Researcher: The target is an HTH cro/C1-type domain-containing protein.

Target sequence: MTPPDDEEPTGIHCRLDELLAERGMTLAHLSALVGVSVVNLSILKNDRARAIRYSTLVAVCRALDCEVGDLLVRAR

Starting binder: GDEVVIKLDEDGYLVIEQSGGNNRPPVFVYPKDDDEDDDGDSEIDRRIYERMVRLFEENGLDPDSPIPISELLRNPRILRAMDRIIREA

Backbone model:
Amino acid sequence: MTPPDDEEPTGIHCRLDELLAERGMTLAHLSALVGVSVVNLSILKNDRARAIRYSTLVAVCRALDCEVGDLLVRAR
Amino acid sequence: GDEVVIKLDEDGYLVIEQSGGNNRPPVFVYPKDDDEDDDGDSEIDRRIYERMVRLFEENGLDPDSPIPISELLRNPRILRAMDRIIREA
Repeated sequence: MTPPDDEEPTGIHCRLDELLAERGMTLAHLSALVGVSVVNLSILKNDRARAIRYSTLVAVCRALDCEVGDLLVRAR
Repeated sequence: GDEVVIKLDEDGYLVIEQSGGNNRPPVFVYPKDDDEDDDGDSEIDRRIYERMVRLFEENGLDPDSPIPISELLRNPRILRAMDRIIREA
């Protein structure tokens, strides 16, 4: 029993975990690069962020060499 | 059902809320990027906020109100414009 994915048909999903894996980068490494704590990045990684500073989005996208639309995607 | 909504905050945040599911206050659940003192970030944040507000107004959206994600998904040009605004910062 595990159908944990009654697909969420709407919403935003953060692809941080995938982007980190593609670049061989840890969450701790990203934390050091962008100046955001690992706890806060984990909240973002688990789609639990309630507020994200625009400058954080800029810094994360620059550190991962990606666009915001690569980082935050439709949950489908 | 439950739905994620987006709000623009003039203090420089993109706010993501779950509507209809819960009115309990968030327990302490968002990035704390004040751990670093990044000079100049507030100007970037304000410029992005102002452009987001204008984008919402041009598309008939109220920038002071929560906007359901489903509504943004029906208007992919809005999402692409938001991405451009952040990328150009």

Modeller: All the structures and effects we discuss are computed predictions, and real binding may differ.

Researcher: The first trial is D35I+I48V. The binder's D35, in a loop, has no steady contact, while I48, in helix 2, rests against target Y54. Is the binder predicted to attach better?

Modeller: Yes, it is, and this becomes the working design. V48 keeps the Y54 contact, and I35 makes no steady one. The binder shifts, bringing its Y49 against Y54 too. The smaller valine may let the helix settle around that ring, though neither mutation is isolated.

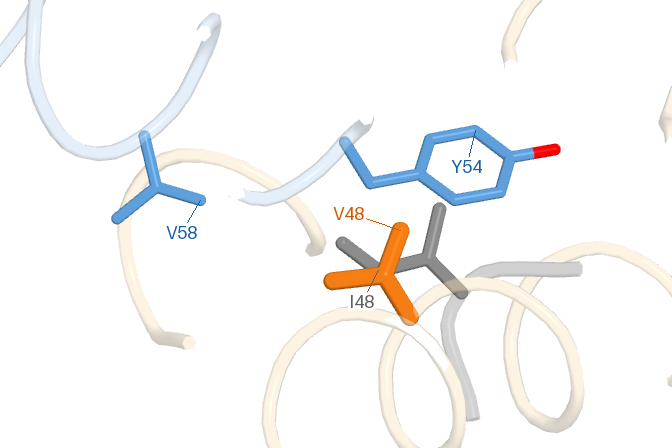
I48V beside target Y54 and V58, with the old side chain gray, the new one orange and target residues blue. In every panel, a dashed line is a polar contact in that particular model; the description keeps to bonds found in a majority of the models.

Researcher: In the binder, Y49 now lies against target Y54, and I69, in helix 3, against target I12. What's the predicted binding outcome of Y49F+I69H?

Modeller: A reduction, so both are dropped. F49 still meets Y54, but H69 leaves I12 for target R74. Giving up a hydrophobic pairing may be the cost, despite new contacts from binder V27 and V29, though the missing tyrosine hydroxyl could also matter.

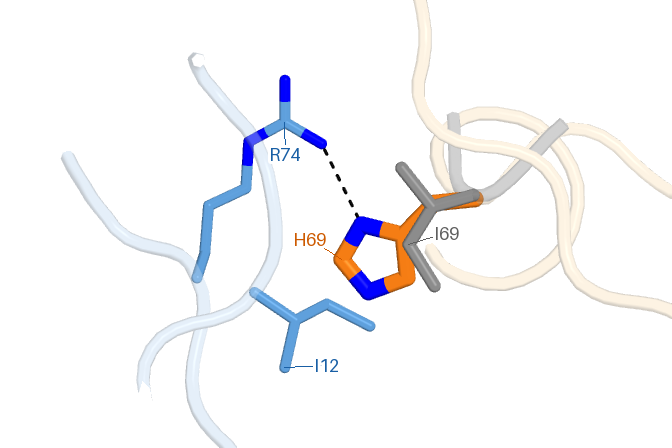
I69H with target I12 and R74.

Researcher: Binder V15, in strand 2, grazes target R50 and A51, and D41, in helix 2, grazes target S55. Is complex formation favoured or disfavoured by V15T+D41N?

Modeller: Neither, in the prediction, so the working design stays. T15 remains marginal and N41 sits against S55. The pose moves, and binder Y13 loses its hydrogen bond to target R53. Both swaps roughly preserve shape, which may explain the tolerance.

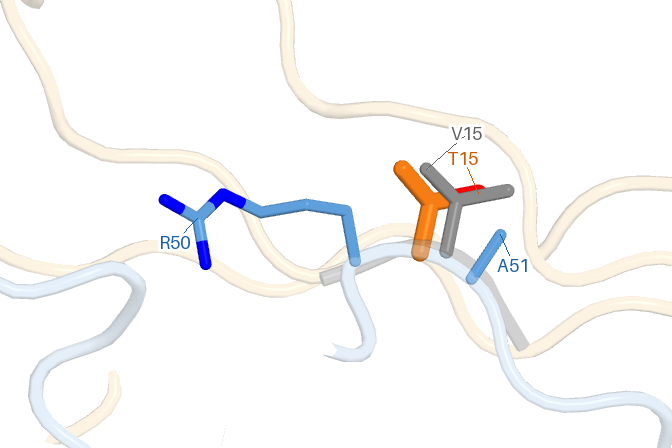
V15T beside target R50 and A51.

Researcher: Binder D2 and K32 have no steady contacts, and D37 only brushes the target. I86, in helix 4, nestles against target L57, V58 and V68. Predict the outcome of D2N+K32W+D37H+I86Y.

Modeller: Complex formation is predicted to be strongly disfavoured, and the set is discarded. No reliable binding arrangement emerges. I suspect I86Y, which puts a large ring with a polar tip into an aliphatic patch, but the other mutations could contribute.

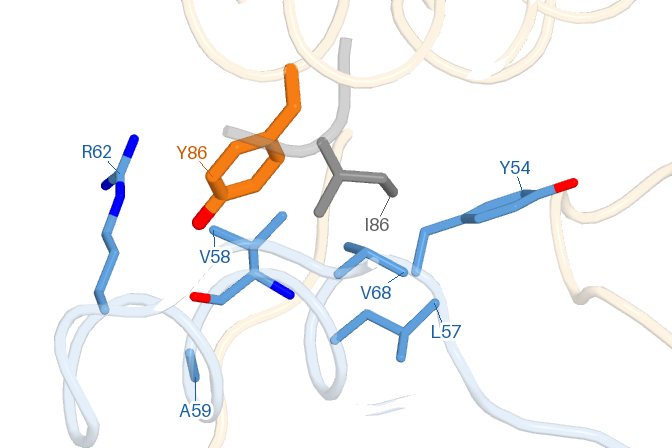
I86Y laid onto the earlier design's pose, near target L57, V58 and V68.

Researcher: Binder I16, in strand 2, makes a backbone hydrogen bond with target R50. Assess whether I16W damages binding.

Modeller: It doesn't; predicted binding improves, and W16 joins the working design. The backbone bond survives, while the tryptophan contacts target I12, A49, R50, A51, I52 and L72 and hydrogen-bonds to the A49 backbone. As the pose adjusts, binder V15 reaches target A51 and binder R24 forms a salt bridge with target E8. The broad indole probably covers hydrophobic surface that isoleucine cannot reach.

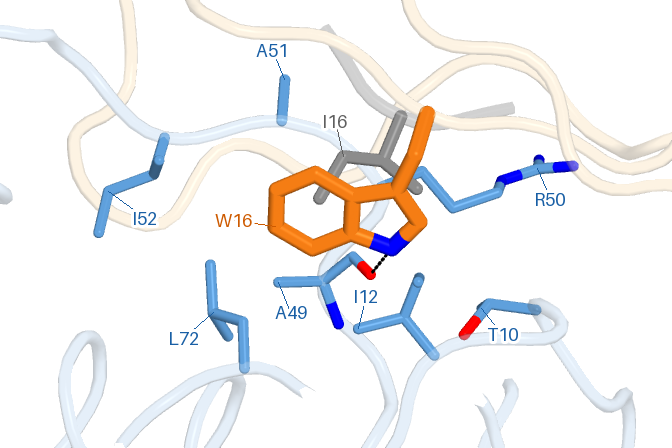
I16W among target I12, A49, R50, A51, I52 and L72.

Researcher: Binder S70, in helix 3, has no lasting target contact. Should the S70W variant bind less or more avidly than the working design?

Modeller: Less avidly, by prediction, so serine stays. W70 finds no partner either. Binder I35 loses a contact it has by now made with target R53, but the contacts offer no clear explanation.

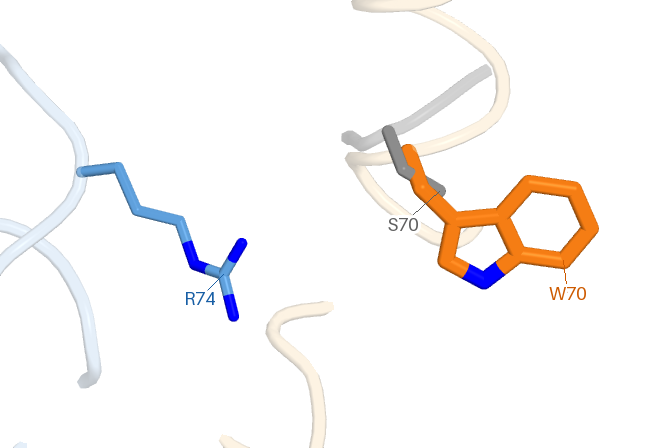
S70W with target R74.

Researcher: Binder Q18 skims target P9, T10 and G11. D45, in helix 2, forms a salt bridge with target R53 and hydrogen bonds with target S55. Does Q18H+D45W make the binder attach better?

Modeller: No, it is predicted to attach far less well, with no dependable pose, and we keep neither. Tryptophan may be too bulky for the polar site around D45, although this pair alone cannot assign blame.

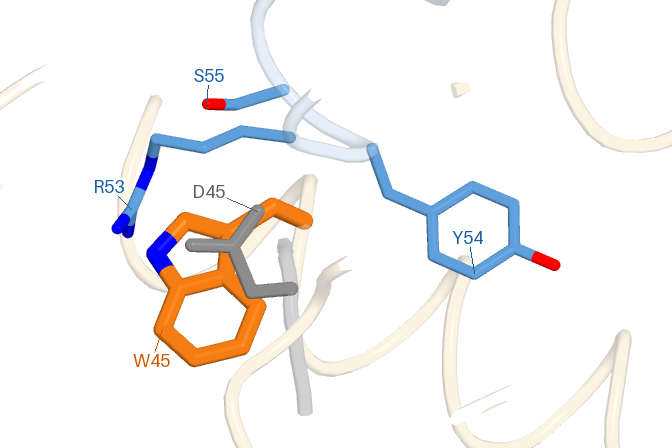
D45W beside target R53, Y54 and S55.

Researcher: Binder R24 pairs with target E8, P25 grazes target R50, I44 touches target S55, and E88 has no steady partner. What does R24V+P25K+I44Y+E88Q do to predicted binding?

Modeller: No meaningful shift, so none is kept. V24, K25 and Q88 make no steady contacts, while Y44 touches S55 and target V58. Other contacts come and go. Either the E8 salt bridge matters little, or gains offset its loss.

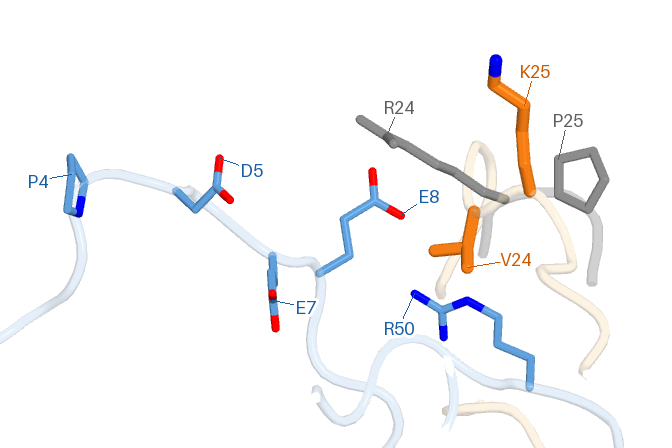
R24V and P25K with target E7, E8 and R50.

Researcher: Binder P31, in helix 1, lies just within reach of target N40. Is complex formation favoured or disfavoured by P31V?

Modeller: Neither; it is expected to be unaffected, and proline stays. V31 gains a backbone hydrogen bond to N40, but binder R24 loses its salt bridge and V27 loses contacts with target I43 and R50. These changes may cancel.

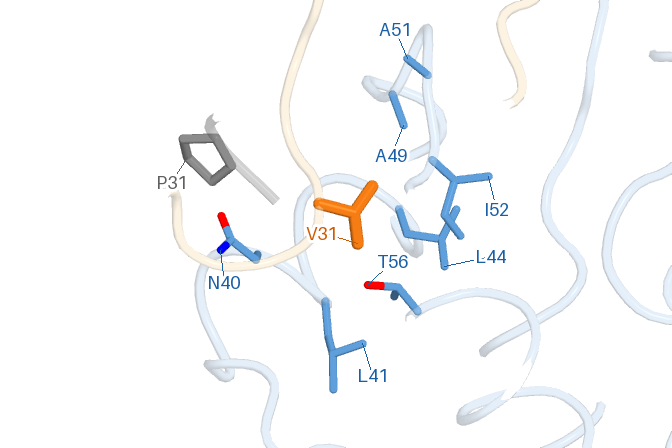
P31V near target N40, with the old binder laid onto the new pose.

Researcher: Binder P25 only brushes target R50, as S42 does target R53. Predict the effect of P25A+S42W on complex formation.

Modeller: It is predicted to be unaffected, so neither is adopted. A25 has no steady contact, and W42 still only brushes R53. A large ring apparently adds little without a surface to cover.

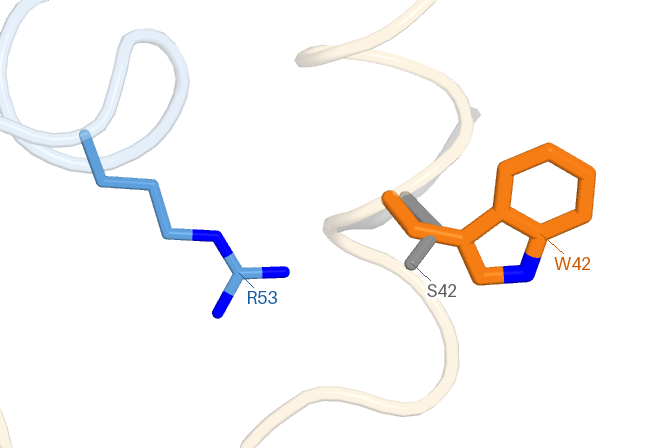
S42W beside target R53.

Researcher: Binder W16 spreads across target I12, A49 through I52, and L72. Assess whether W16L damages binding.

Modeller: It does; predicted binding suffers greatly, and tryptophan stays. L16 retains the backbone bond to target R50 but loses the packing and the hydrogen bond to A49. With isoleucine also trailing tryptophan, hydrophobicity alone seems insufficient: the site appears to reward the indole's breadth and perhaps its hydrogen-bond donor.

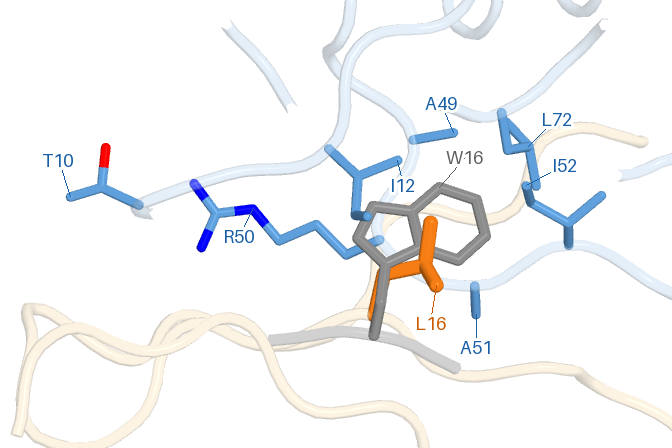
W16L among target I12, A49, R50, A51, I52 and L72.

Researcher: Binder I35 leans on target R53. Should the I35V variant bind less or more avidly?

Modeller: About equally avidly, in the model, and isoleucine is retained. The shorter valine loses the R53 contact, suggesting that it contributes little and is unlikely to explain the S70W result.

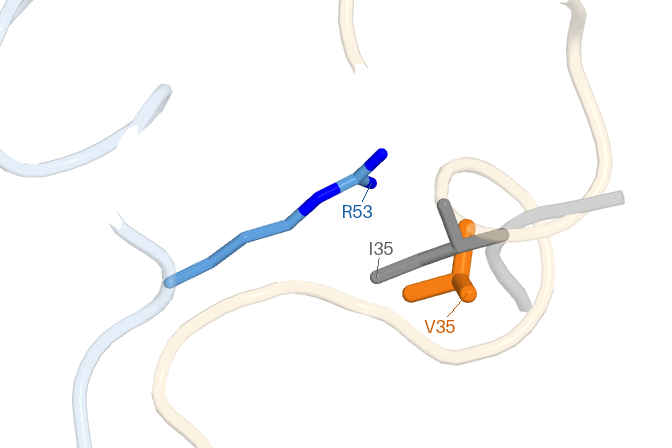
I35V beside target R53.

Researcher: Binder F28, in a loop, rests on target A51, and D41 on target S55. Does the binder attach better with F28H+D41T?

Modeller: No, it is predicted to attach about as before, so the working design stands. H28 merely grazes target N40, and T41 grazes R53 and S55. Binder Y13 regains its hydrogen bond to R53, while R24 loses its salt bridge. Neither original side chain appears essential.

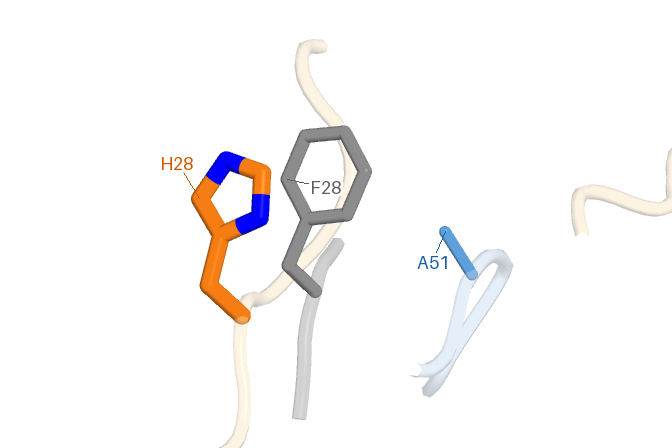
F28H beside target A51.

Researcher: Binder D9, in strand 1, grazes target Y54. L14, in strand 2, packs against Y54 and pairs its backbone with target I52. D41 touches target S55, and D45 bonds to R53 and S55. What's the predicted outcome of D9E+L14Y+D41L+D45Y?

Modeller: A large reduction, without a trustworthy pose, so all are dropped. Tyrosine could crowd the strand pairing at 14 or the polar site at 45. This is another severe loss involving an aromatic at 45, though again with other mutations present.

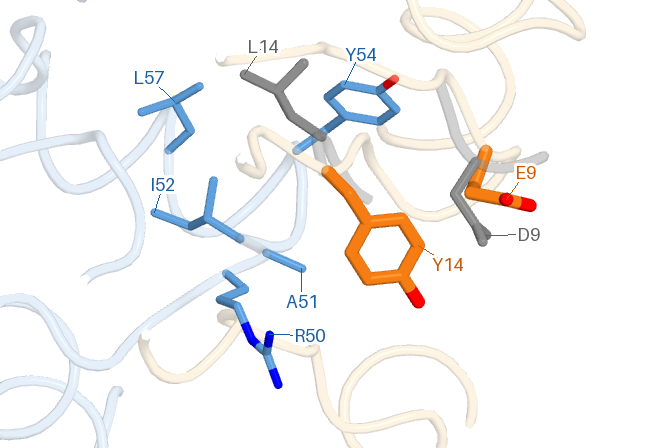
L14Y and D9E laid onto the earlier design's pose, near target I52, Y54 and L57.

Researcher: Binder D9, Q18 and P31 lightly touch target Y54, P9 through G11, and N40, respectively. M52, in helix 2, has no steady contact. Is complex formation favoured or disfavoured by D9L+Q18H+P31V+M52W?

Modeller: Favoured, according to the prediction, and all four enter the working design. L9 makes a backbone hydrogen bond to target Y54, W52 packs against Y54, and H18 meets target T10. V31 remains marginal. Enclosing Y54 more fully is a plausible reason, but no mutation earns individual credit; P31V alone changes little. Since H18 is accommodated here, D45W looks the likelier cause of the Q18H+D45W loss.

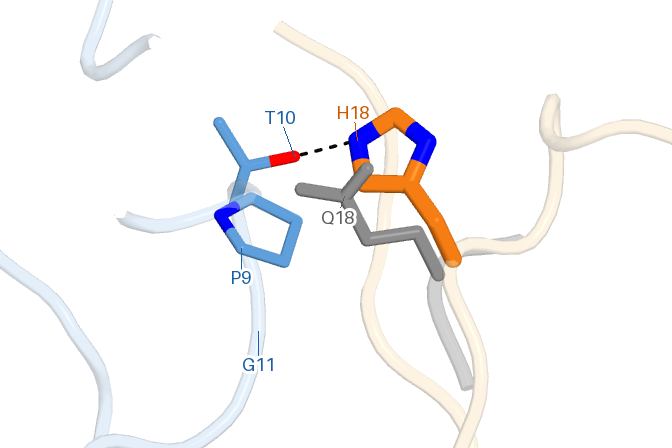
Q18H beside target P9, T10 and G11.

Researcher: Binder D45 still has its salt bridge to target R53 and hydrogen bonds to S55. Predict the outcome of D45N.

Modeller: Complex formation is predicted to be unaffected, and aspartate stays. N45 loses the salt bridge but keeps the S55 bonds and adds one to the target's Y54 backbone. Binder Y13 and E36 pick up contacts with R53. Compact size and hydrogen bonding seem to matter more here than charge.

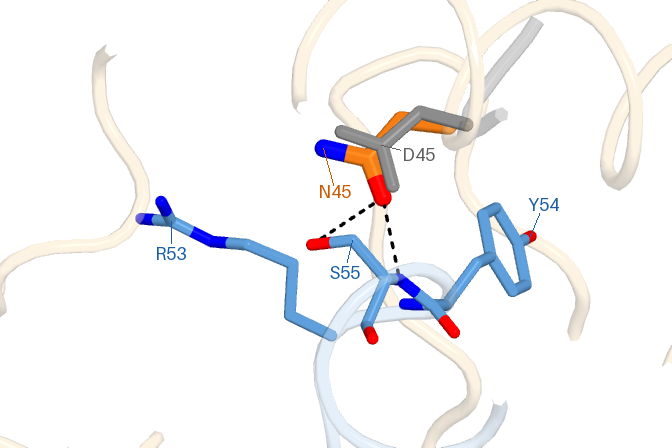
D45N beside target R53, Y54 and S55.

Researcher: Binder L9 bonds through its backbone to target Y54, and L73, in helix 3, skims target R74. Assess whether L9T+L73Q damages binding.

Modeller: It doesn't; predicted binding is stable, and the working design is unchanged. T9 preserves the backbone bond, which presumably doesn't require leucine, and Q73 still only skims R74.

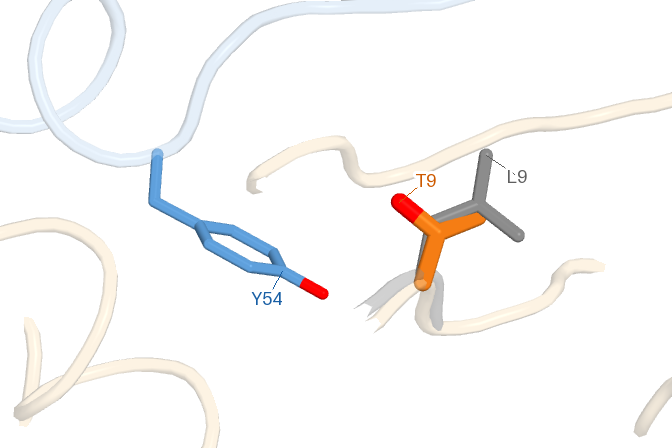
L9T beside target Y54.

Researcher: Which design comes out best overall?

Modeller: The one carrying D9L+I16W+Q18H+P31V+D35I+I48V+M52W. It is predicted to bind far better than the start, with a confidently modelled interface.

Final binder: GDEVVIKLLEDGYLVWEHSGGNNRPPVFVYVKDDIEDDDGDSEIDRRVYERWVRLFEENGLDPDSPIPISELLRNPRILRAMDRIIREA

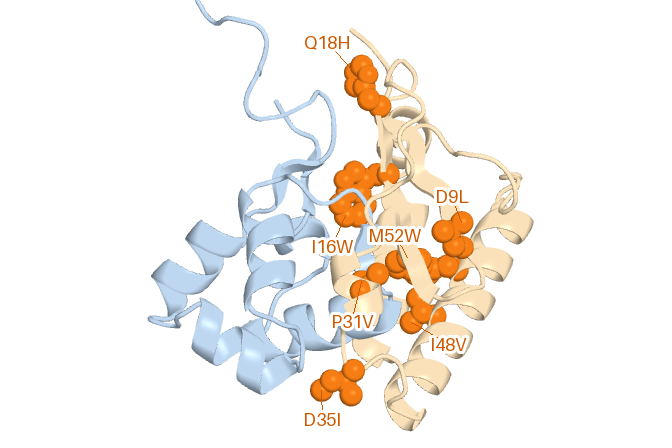
The final complex, with the target pale blue, the binder pale orange and side chains that differ from the start as orange spheres.

Researcher: What does this target want from a binder?

Modeller: The predictions favour a strand whose backbone pairs with target R50, I52 and Y54 through binder positions 16, 14 and 12. Tryptophan at 16, covering the patch around target I12 and I52, is the best-supported side-chain choice. They also favour hydrophobic residues around target Y54, here binder L14, V48, Y49 and W52, and a compact hydrogen-bonding residue, aspartate or asparagine, at 45 beside target S55. Binder I86 supplies aliphatic packing against target L57, V58, C61 and V68.

The predictions argue against replacing W16 with a smaller aliphatic residue or placing tryptophan at 70. Aromatics at 45, tyrosine at 14 or 86, and Y49F+I69H also look risky, though that evidence comes only from combined mutations. Peripheral binder positions such as 25, 35, 42 and 73 appear tolerant, but the neutral swaps there offer no predicted gain.